Q: The target is a Sel1 repeat protein from Eubacteriales.

Target sequence: MGLWTKDKILKAIQKKEIAKAVKELEAAYPDPADQEAYLEKTLGQKGTLQFYFDVYLLSPGEEQQTHPSREYLRYLAYWGKIADPRKYIDIAEAYAKYDKDEECYHLALKWGRKALHEGKDNGDRAVDLFLNLDADIEDMYEDDFFE

Starting binder: MSKRELAEKLEERYDELYEAATSSVRQTPKFQMMDDIFNLLARRLKDKGGKDPEQILDLASKLLDKIEEYIEEN

Predicted complex (target, then binder):
Amino acid sequence: MGLWTKDKILKAIQKKEIAKAVKELEAAYPDPADQEAYLEKTLGQKGTLQFYFDVYLLSPGEEQQTHPSREYLRYLAYWGKIADPRKYIDIAEAYAKYDKDEECYHLALKWGRKALHEGKDNGDRAVDLFLNLDADIEDMYEDDFFE
Amino acid sequence: MSKRELAEKLEERYDELYEAATSSVRQTPKFQMMDDIFNLLARRLKDKGGKDPEQILDLASKLLDKIEEYIEEN
């Protein structure tokens, strides 16, 4: 029974039937952590990232200038989990598109700091990010002690 | 004063703060982060094609104030 369900998930993904794949995945693995573990084992990290993006693209969610969809936030969170440092600035810029959303604004600052200090050759882009966010100087070097 | 001259003045102030800091302060991760940020900002001010020079000057000046405070507290 579980093997049959896993076969259905992979077949749906291979056929690019993403909505079906989501339904089968949730039926087999109600816990999101187990869903992610299955996807990583089956598709690898890059394949899992692509799957979350494909889910975002098919979501009938509300695309607001100020409110990212839940699916997009899951995609970004996973990208942050697996990204090499050269991608930290890309993640920061993605959150910054929703800079009027309080959580996304602070995540843009957080990933901007990571990009500035860990992102290899992305220091100039990180400075541009902070300028566009109209950030204070402390936001550029301060650790995230605000929770 | 030109943007280049303002950048050079900020660099002179930073050199003085750097020399005023102890070796132990200079080796702290926080000082090294501030140093990295200052060097990025100063380089941007010297870039002929640089954008937003007034905003960058303001940030660099504020950063030097924060470096001075850090040295005095440590």

A: All structures and binding outcomes here are computed, not measured.

Q: Assume the binder takes Met33 to Phe in helix 3, with Leu59 to Phe and Leu63 to Ile in helix 4. Is binding predicted to drop?

A: Yes, it is predicted to drop. Phe59 reaches more target residues, but binder positions 33, 37 and 63 all lose the target's Tyr141, which may outweigh that gain.

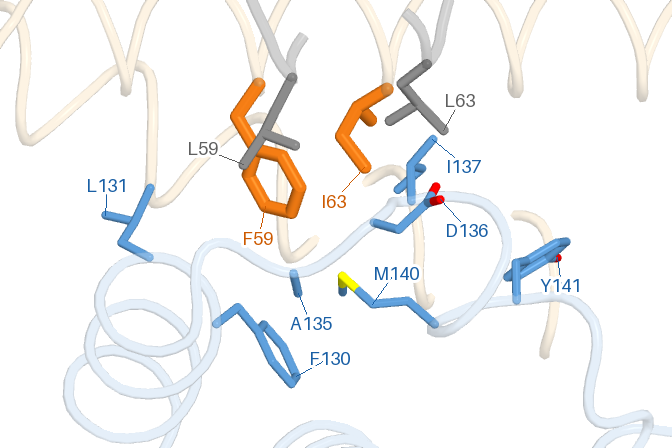
Leu59 to Phe and Leu63 to Ile near target Ile137 and Tyr141, with old side chains gray, new ones orange and target residues blue. Each close-up shows one of several predicted models, with close polar atoms joined by dashes; the text counts only contacts that most of the models share.

Q: Should I prioritize Arg43 to Asn and Arg44 to Trp in helix 3, with Gln55 to His in helix 4?

A: No, predicted binding falls sharply. The arginines pair with target Asp124 and Asp128, and Gln55 hydrogen-bonds to the target's Leu131 backbone. The variant has no reliable placement, though losing both positive charges beside an acidic patch plausibly hurts.

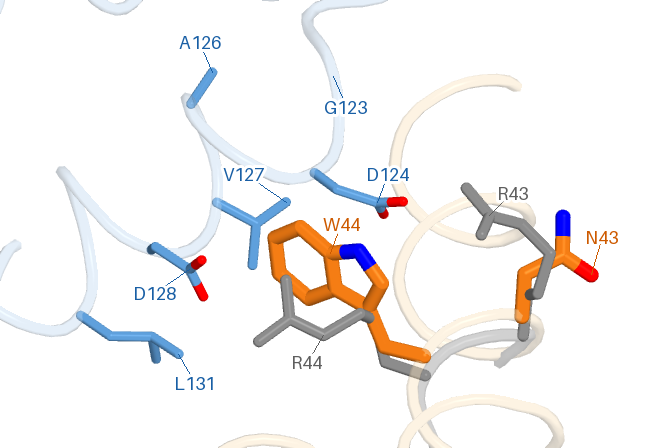
Arg44 to Trp and Arg43 to Asn, overlaid on the earlier pose near target Asp124 and Asp128.

Q: Tell me if Ile37 to Arg, Leu40 to Val and Ile56 to Gln compromise binding.

A: Yes, severely, in the prediction. The original side chains, from both helices, cover target Leu116, Met140, Val127 and Leu131. No dependable complex emerges, perhaps because charged, smaller and polar replacements suit this greasy surface poorly.

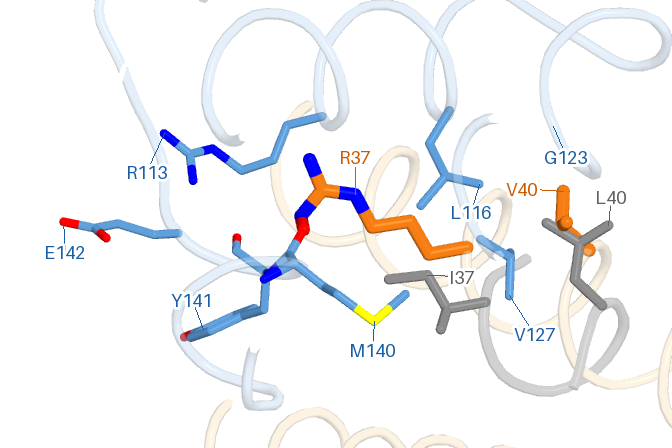
Ile37 to Arg and Leu40 to Val near target Leu116, Val127 and Met140.

Q: What's the verdict on Leu40 to Met, Gln55 to Val and Leu63 to Met?

A: Indifferent, with no real change predicted. Both methionines preserve the leucines' contacts, as flexible hydrophobic substitutes often can. Val55 gives up the hydrogen bond to target Leu131 at no evident net cost.

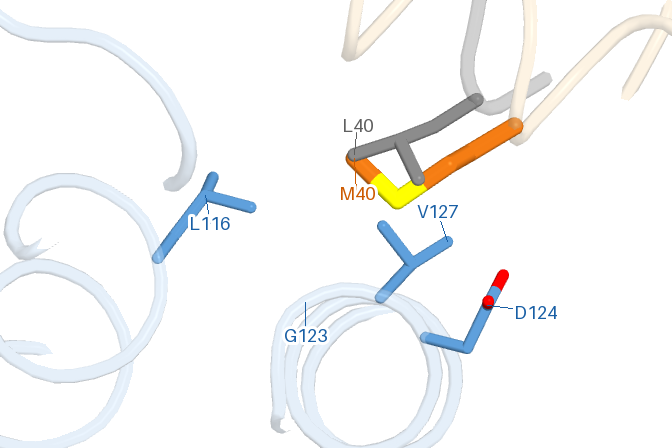
Leu40 to Met beside target Gly123, Asp124 and Val127.

Q: Would Met33 to Ile, Asp35 to Ala and Gln55 to Arg bind better or worse than the best design so far?

A: Better, as modelled, so all three carry forward. Ile33 adds target Leu116 to its neighbors His117 and Tyr141. Arg55 keeps the Leu131 hydrogen bond, adds one to the target's Ala135 backbone and forms a salt bridge with its Asp134. Position 35, in helix 3, makes no lasting contact either way. The mutations' separate contributions are unknown.

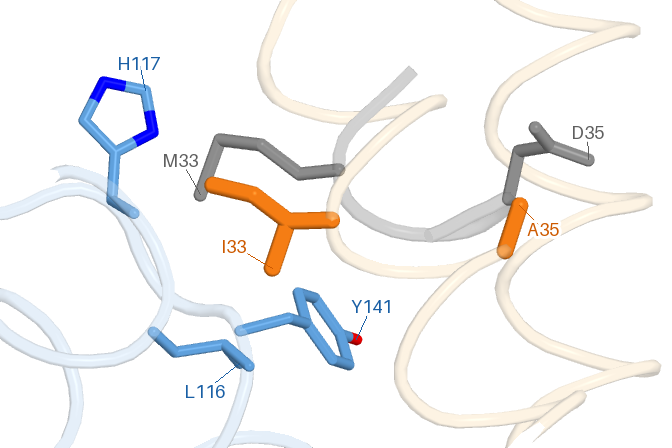
Met33 to Ile and Asp35 to Ala, with target Leu116, His117 and Tyr141.

Q: Suppose helix 3 takes Lys30 to Gln, Ile33 to Ser and Arg43 to Trp. Does predicted binding drop?

A: Yes, steeply. Positions 30 and 33 leave target Tyr141, and Trp43 only grazes Asp124, arginine's former partner. Ser33 hydrogen-bonds to target His117, probably a poor exchange for isoleucine's nonpolar cover.

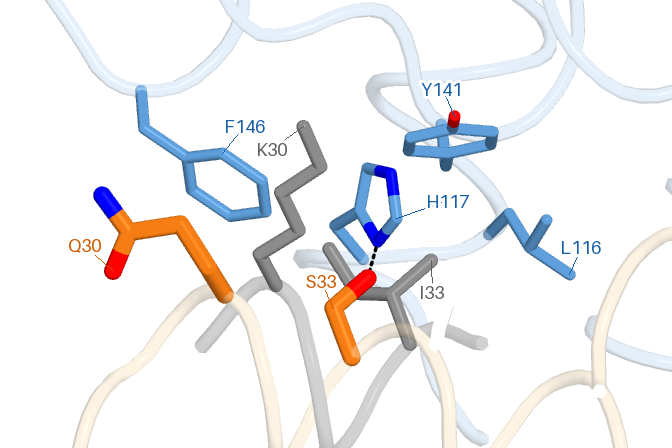
Ile33 to Ser and Lys30 to Gln near target His117, Tyr141 and Phe146.

Q: Is Arg43 to Tyr, Arg55 to Asp and Leu59 to Val worth prioritizing?

A: No, binding is predicted to fall. Val59 still meets target Ile137 and Met140, but the salt bridges to Asp124 and Asp134 vanish. Asp55 also brings negative charge toward an acidic target loop, which is likely unhelpful.

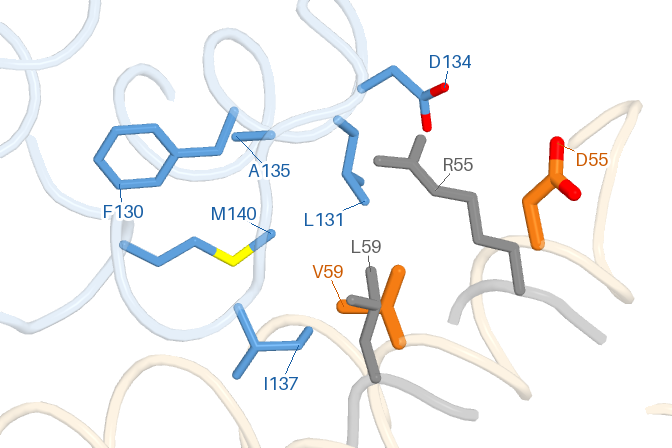
Leu59 to Val and Arg55 to Asp near target Asp134, Ile137 and Met140.

Q: Do Arg44 to Phe, Arg55 to His and Lys66 to Trp, in helix 4, compromise binding?

A: Yes, predicted binding suffers badly. The original residues form salt bridges with target Asp124, Asp128, Asp134 and Glu138. The variant's position is too uncertain to read contacts from, but rings with little or no charge are unlikely to replace those pairings.

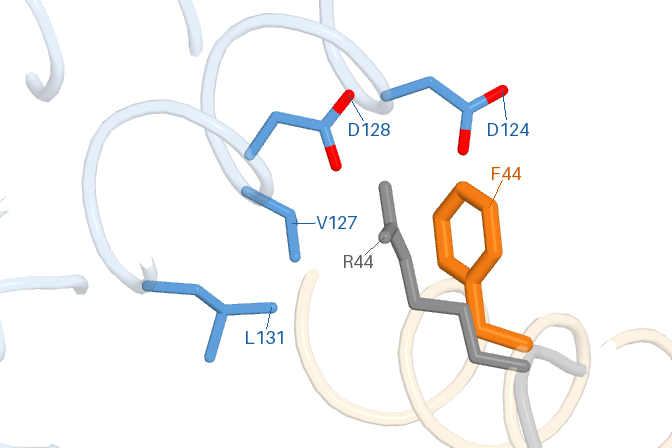
Arg44 to Phe, overlaid on the earlier pose near target Asp124 and Asp128.

Q: What's the verdict on Arg44 to Lys, Lys66 to Asn and, in a binder loop, Lys48 to Pro?

A: Favorable: stronger predicted binding makes this the best design so far. Lys44 retains only the salt bridge to target Asp128. Asn66 replaces a salt bridge with hydrogen bonds to target Glu138 and Tyr141. Pro48, like the lysine, has no lasting target contact, but it may stiffen the loop, where binder Lys51 now rests against target Asp128 and Leu131.

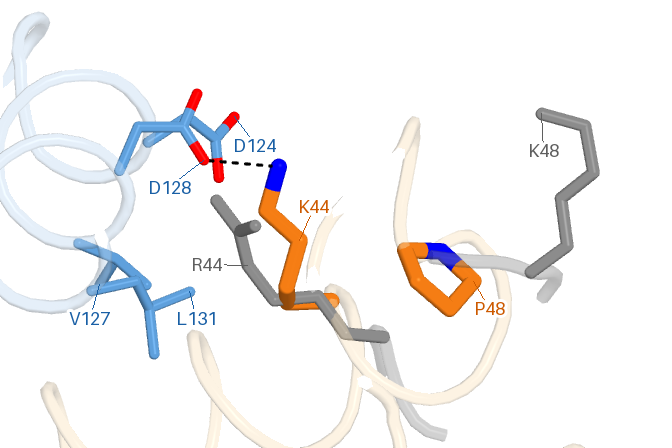
Arg44 to Lys and Lys48 to Pro, with target Asp124, Asp128 and Leu131.

Q: Would Ile33 to Asn, Leu59 to Phe and Lys62 to Tyr bind better or worse?

A: Much worse, by prediction. Asn33 hydrogen-bonds to target His117 but loses Tyr141. In helix 4, Phe59 leaves target Ile137 while Tyr62 settles against it. The whole binder shifts, suggesting that the polar residue and added bulk disturb the fit.

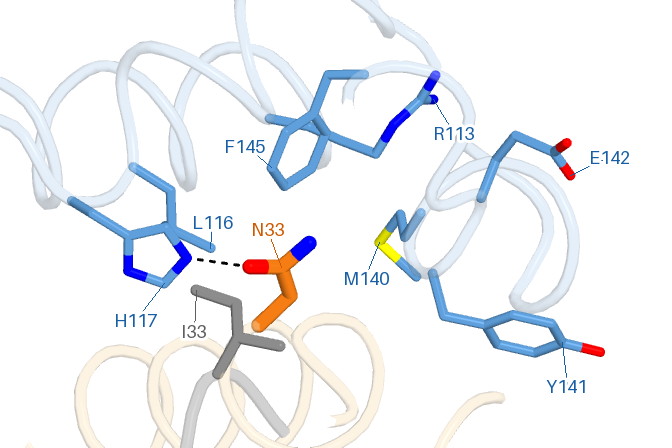
Ile33 to Asn near target Leu116, His117 and Tyr141.

Q: Assume Ile37 to Gln, Arg43 to His and Asn66 to Asp are introduced. Is binding predicted to drop?

A: Yes, by a lot. Polar Gln37 keeps target Met140 but loses Leu116 and Tyr141, and His43 drops the Asp124 salt bridge. Asp66 sits close to target Glu138, where like charges probably repel.

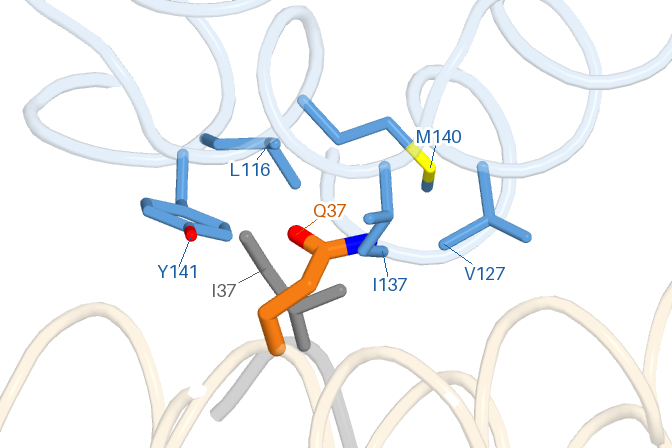
Ile37 to Gln among target Leu116, Met140 and Tyr141.

Q: Should I prioritize Ile37 to Leu, Leu40 to Phe and Leu59 to Phe?

A: No, predicted binding falls heavily. On the target, Leu37 trades Tyr141 for Phe130, Phe40 adds Leu116, and Phe59 loses Met140. Binder Ile33 also loses its hold on Leu116. Every replacement is hydrophobic, so shape is the likelier problem.

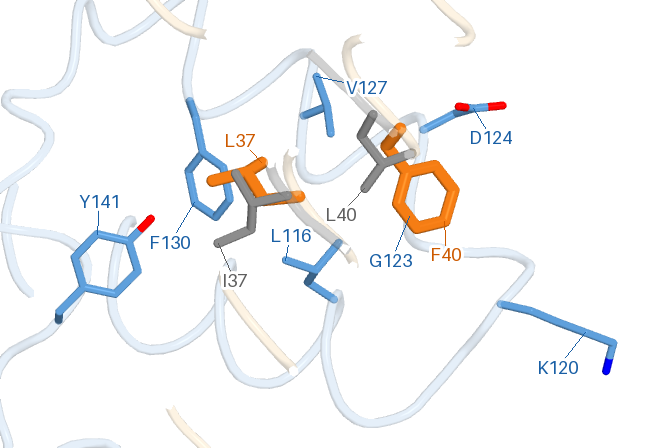
Ile37 to Leu and Leu40 to Phe near target Leu116, Val127 and Phe130.

Q: Tell me if Ile37 to Val, Arg55 to Gln and Leu59 to Lys compromise binding.

A: No, predicted binding is intact. The smaller Val37 keeps only target Met140. Lys59 takes over arginine's links to target Asp134 and Ala135 while still touching Met140, and Gln55 hydrogen-bonds to Leu131 and Asp134. The relocated charge may compensate for lost packing.

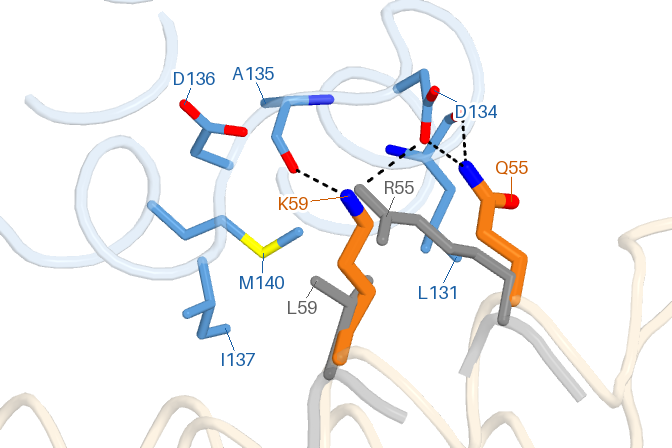
Leu59 to Lys and Arg55 to Gln near target Asp134, Ala135 and Met140.

Q: What's the verdict on Met34 to Phe in helix 3, with Lys62 to Ile and Asn66 to Val?

A: Indifferent, as computed. Phe34 lies against target Tyr141 as methionine does. Val66 forfeits asparagine's hydrogen bonds, possibly offset by Ile62 leaning on target Ile137 and binder Arg55 pairing with target Asp136.

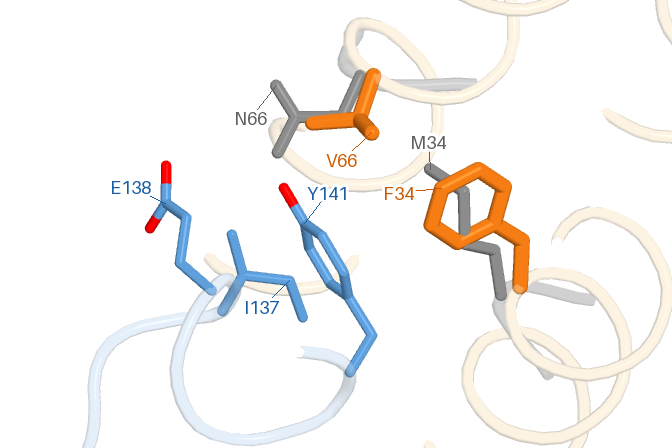
Asn66 to Val and Met34 to Phe near target Glu138 and Tyr141.

Q: Would Ile33 to Met, Lys44 to Met and Leu63 to Ile bind better or worse?

A: Worse, in the prediction. Positions 33 and 63 keep their partners. Met44 swaps the salt bridge to target Asp128 for contact with Val127, but binder Lys51 picks up that bridge, so the contacts don't clearly explain the decline.

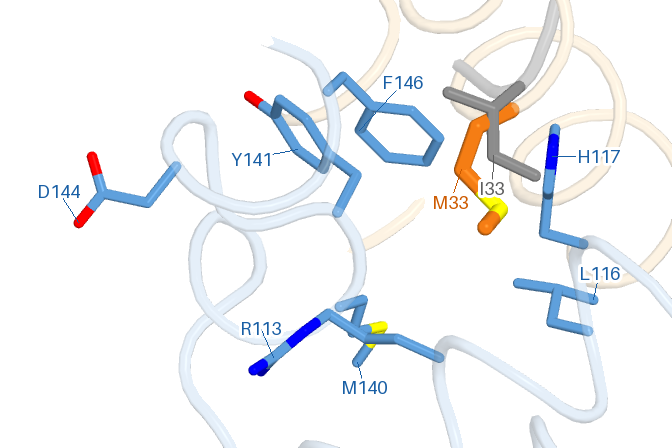
Ile33 to Met near target Leu116, His117 and Tyr141.

Q: Suppose Arg43 to Glu, Lys51 to Ala and Arg55 to Asn are introduced. Does predicted binding drop?

A: No, it stays level. The salt bridges to target Asp124 and Asp134 disappear, and Ala51 only brushes Leu131. Binder Lys62 gains a bridge to target Glu138, which may help. Neither arginine appears indispensable.

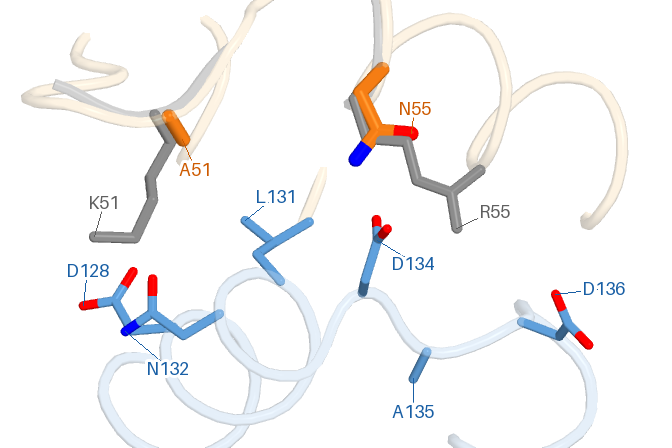
Arg55 to Asn and Lys51 to Ala near target Asp128, Leu131 and Asp134.

Q: Should I prioritize Lys30 to Met, Ile37 to Val and Leu40 to Trp?

A: No, weaker binding is predicted. Met30 and Val37 keep their predecessors' partners, but Trp40 moves off target Val127 onto Leu116. Binder Ile33 loses Leu116 and Arg43 loses its salt bridge, so the large ring may crowd the site.

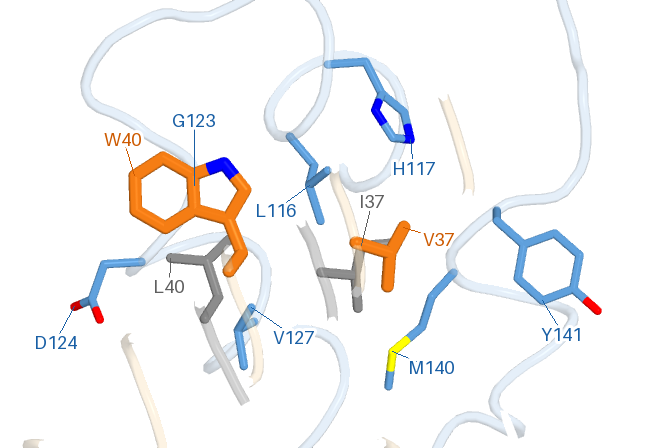
Leu40 to Trp and Ile37 to Val near target Leu116, Val127 and Met140.

Q: Which design is best overall?

A: The one combining Met33 to Ile, Asp35 to Ala, Arg44 to Lys, Lys48 to Pro, Gln55 to Arg and Lys66 to Asn. It is predicted to bind better than the start, with a confidently modelled interface.

Final binder: MSKRELAEKLEERYDELYEAATSSVRQTPKFQIMADIFNLLARKLKDPGGKDPERILDLASKLLDNIEEYIEEN

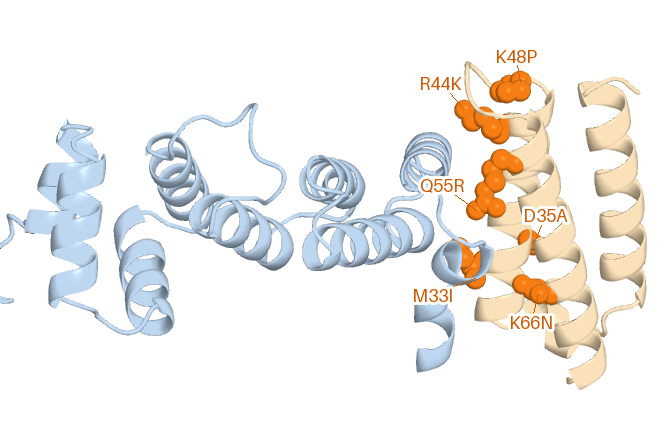
The whole final complex, with the target pale blue, the binder pale orange and side chains that differ from the start as orange spheres.

Q: What does this target want from a binder?

A: The predictions favor medium-sized hydrophobic side chains at the center: Ile33 and Ile37 against target Leu116 and Tyr141, Leu40 on Val127, Ile56 on Leu131, and Leu59 and Leu63 on Ile137. Methionine appears tolerated at 40 and 63, and binder Lys30 and Met34 add cover for Tyr141.

Along the acidic rim, they favor a positive charge at binder position 44 for target Asp128, arginine at 55 or lysine at 59 for Asp134, and Asn66 for Glu138 and Tyr141. The contacts at 43, 55 and 66 can each be lost in some combinations without a predicted penalty.

They disfavor polar residues at 33 and 37, aromatic rings at 40, 44 and 59, and aspartate at 55 or 66. Because every variant combines mutations, these preferences are inferences from groups of changes.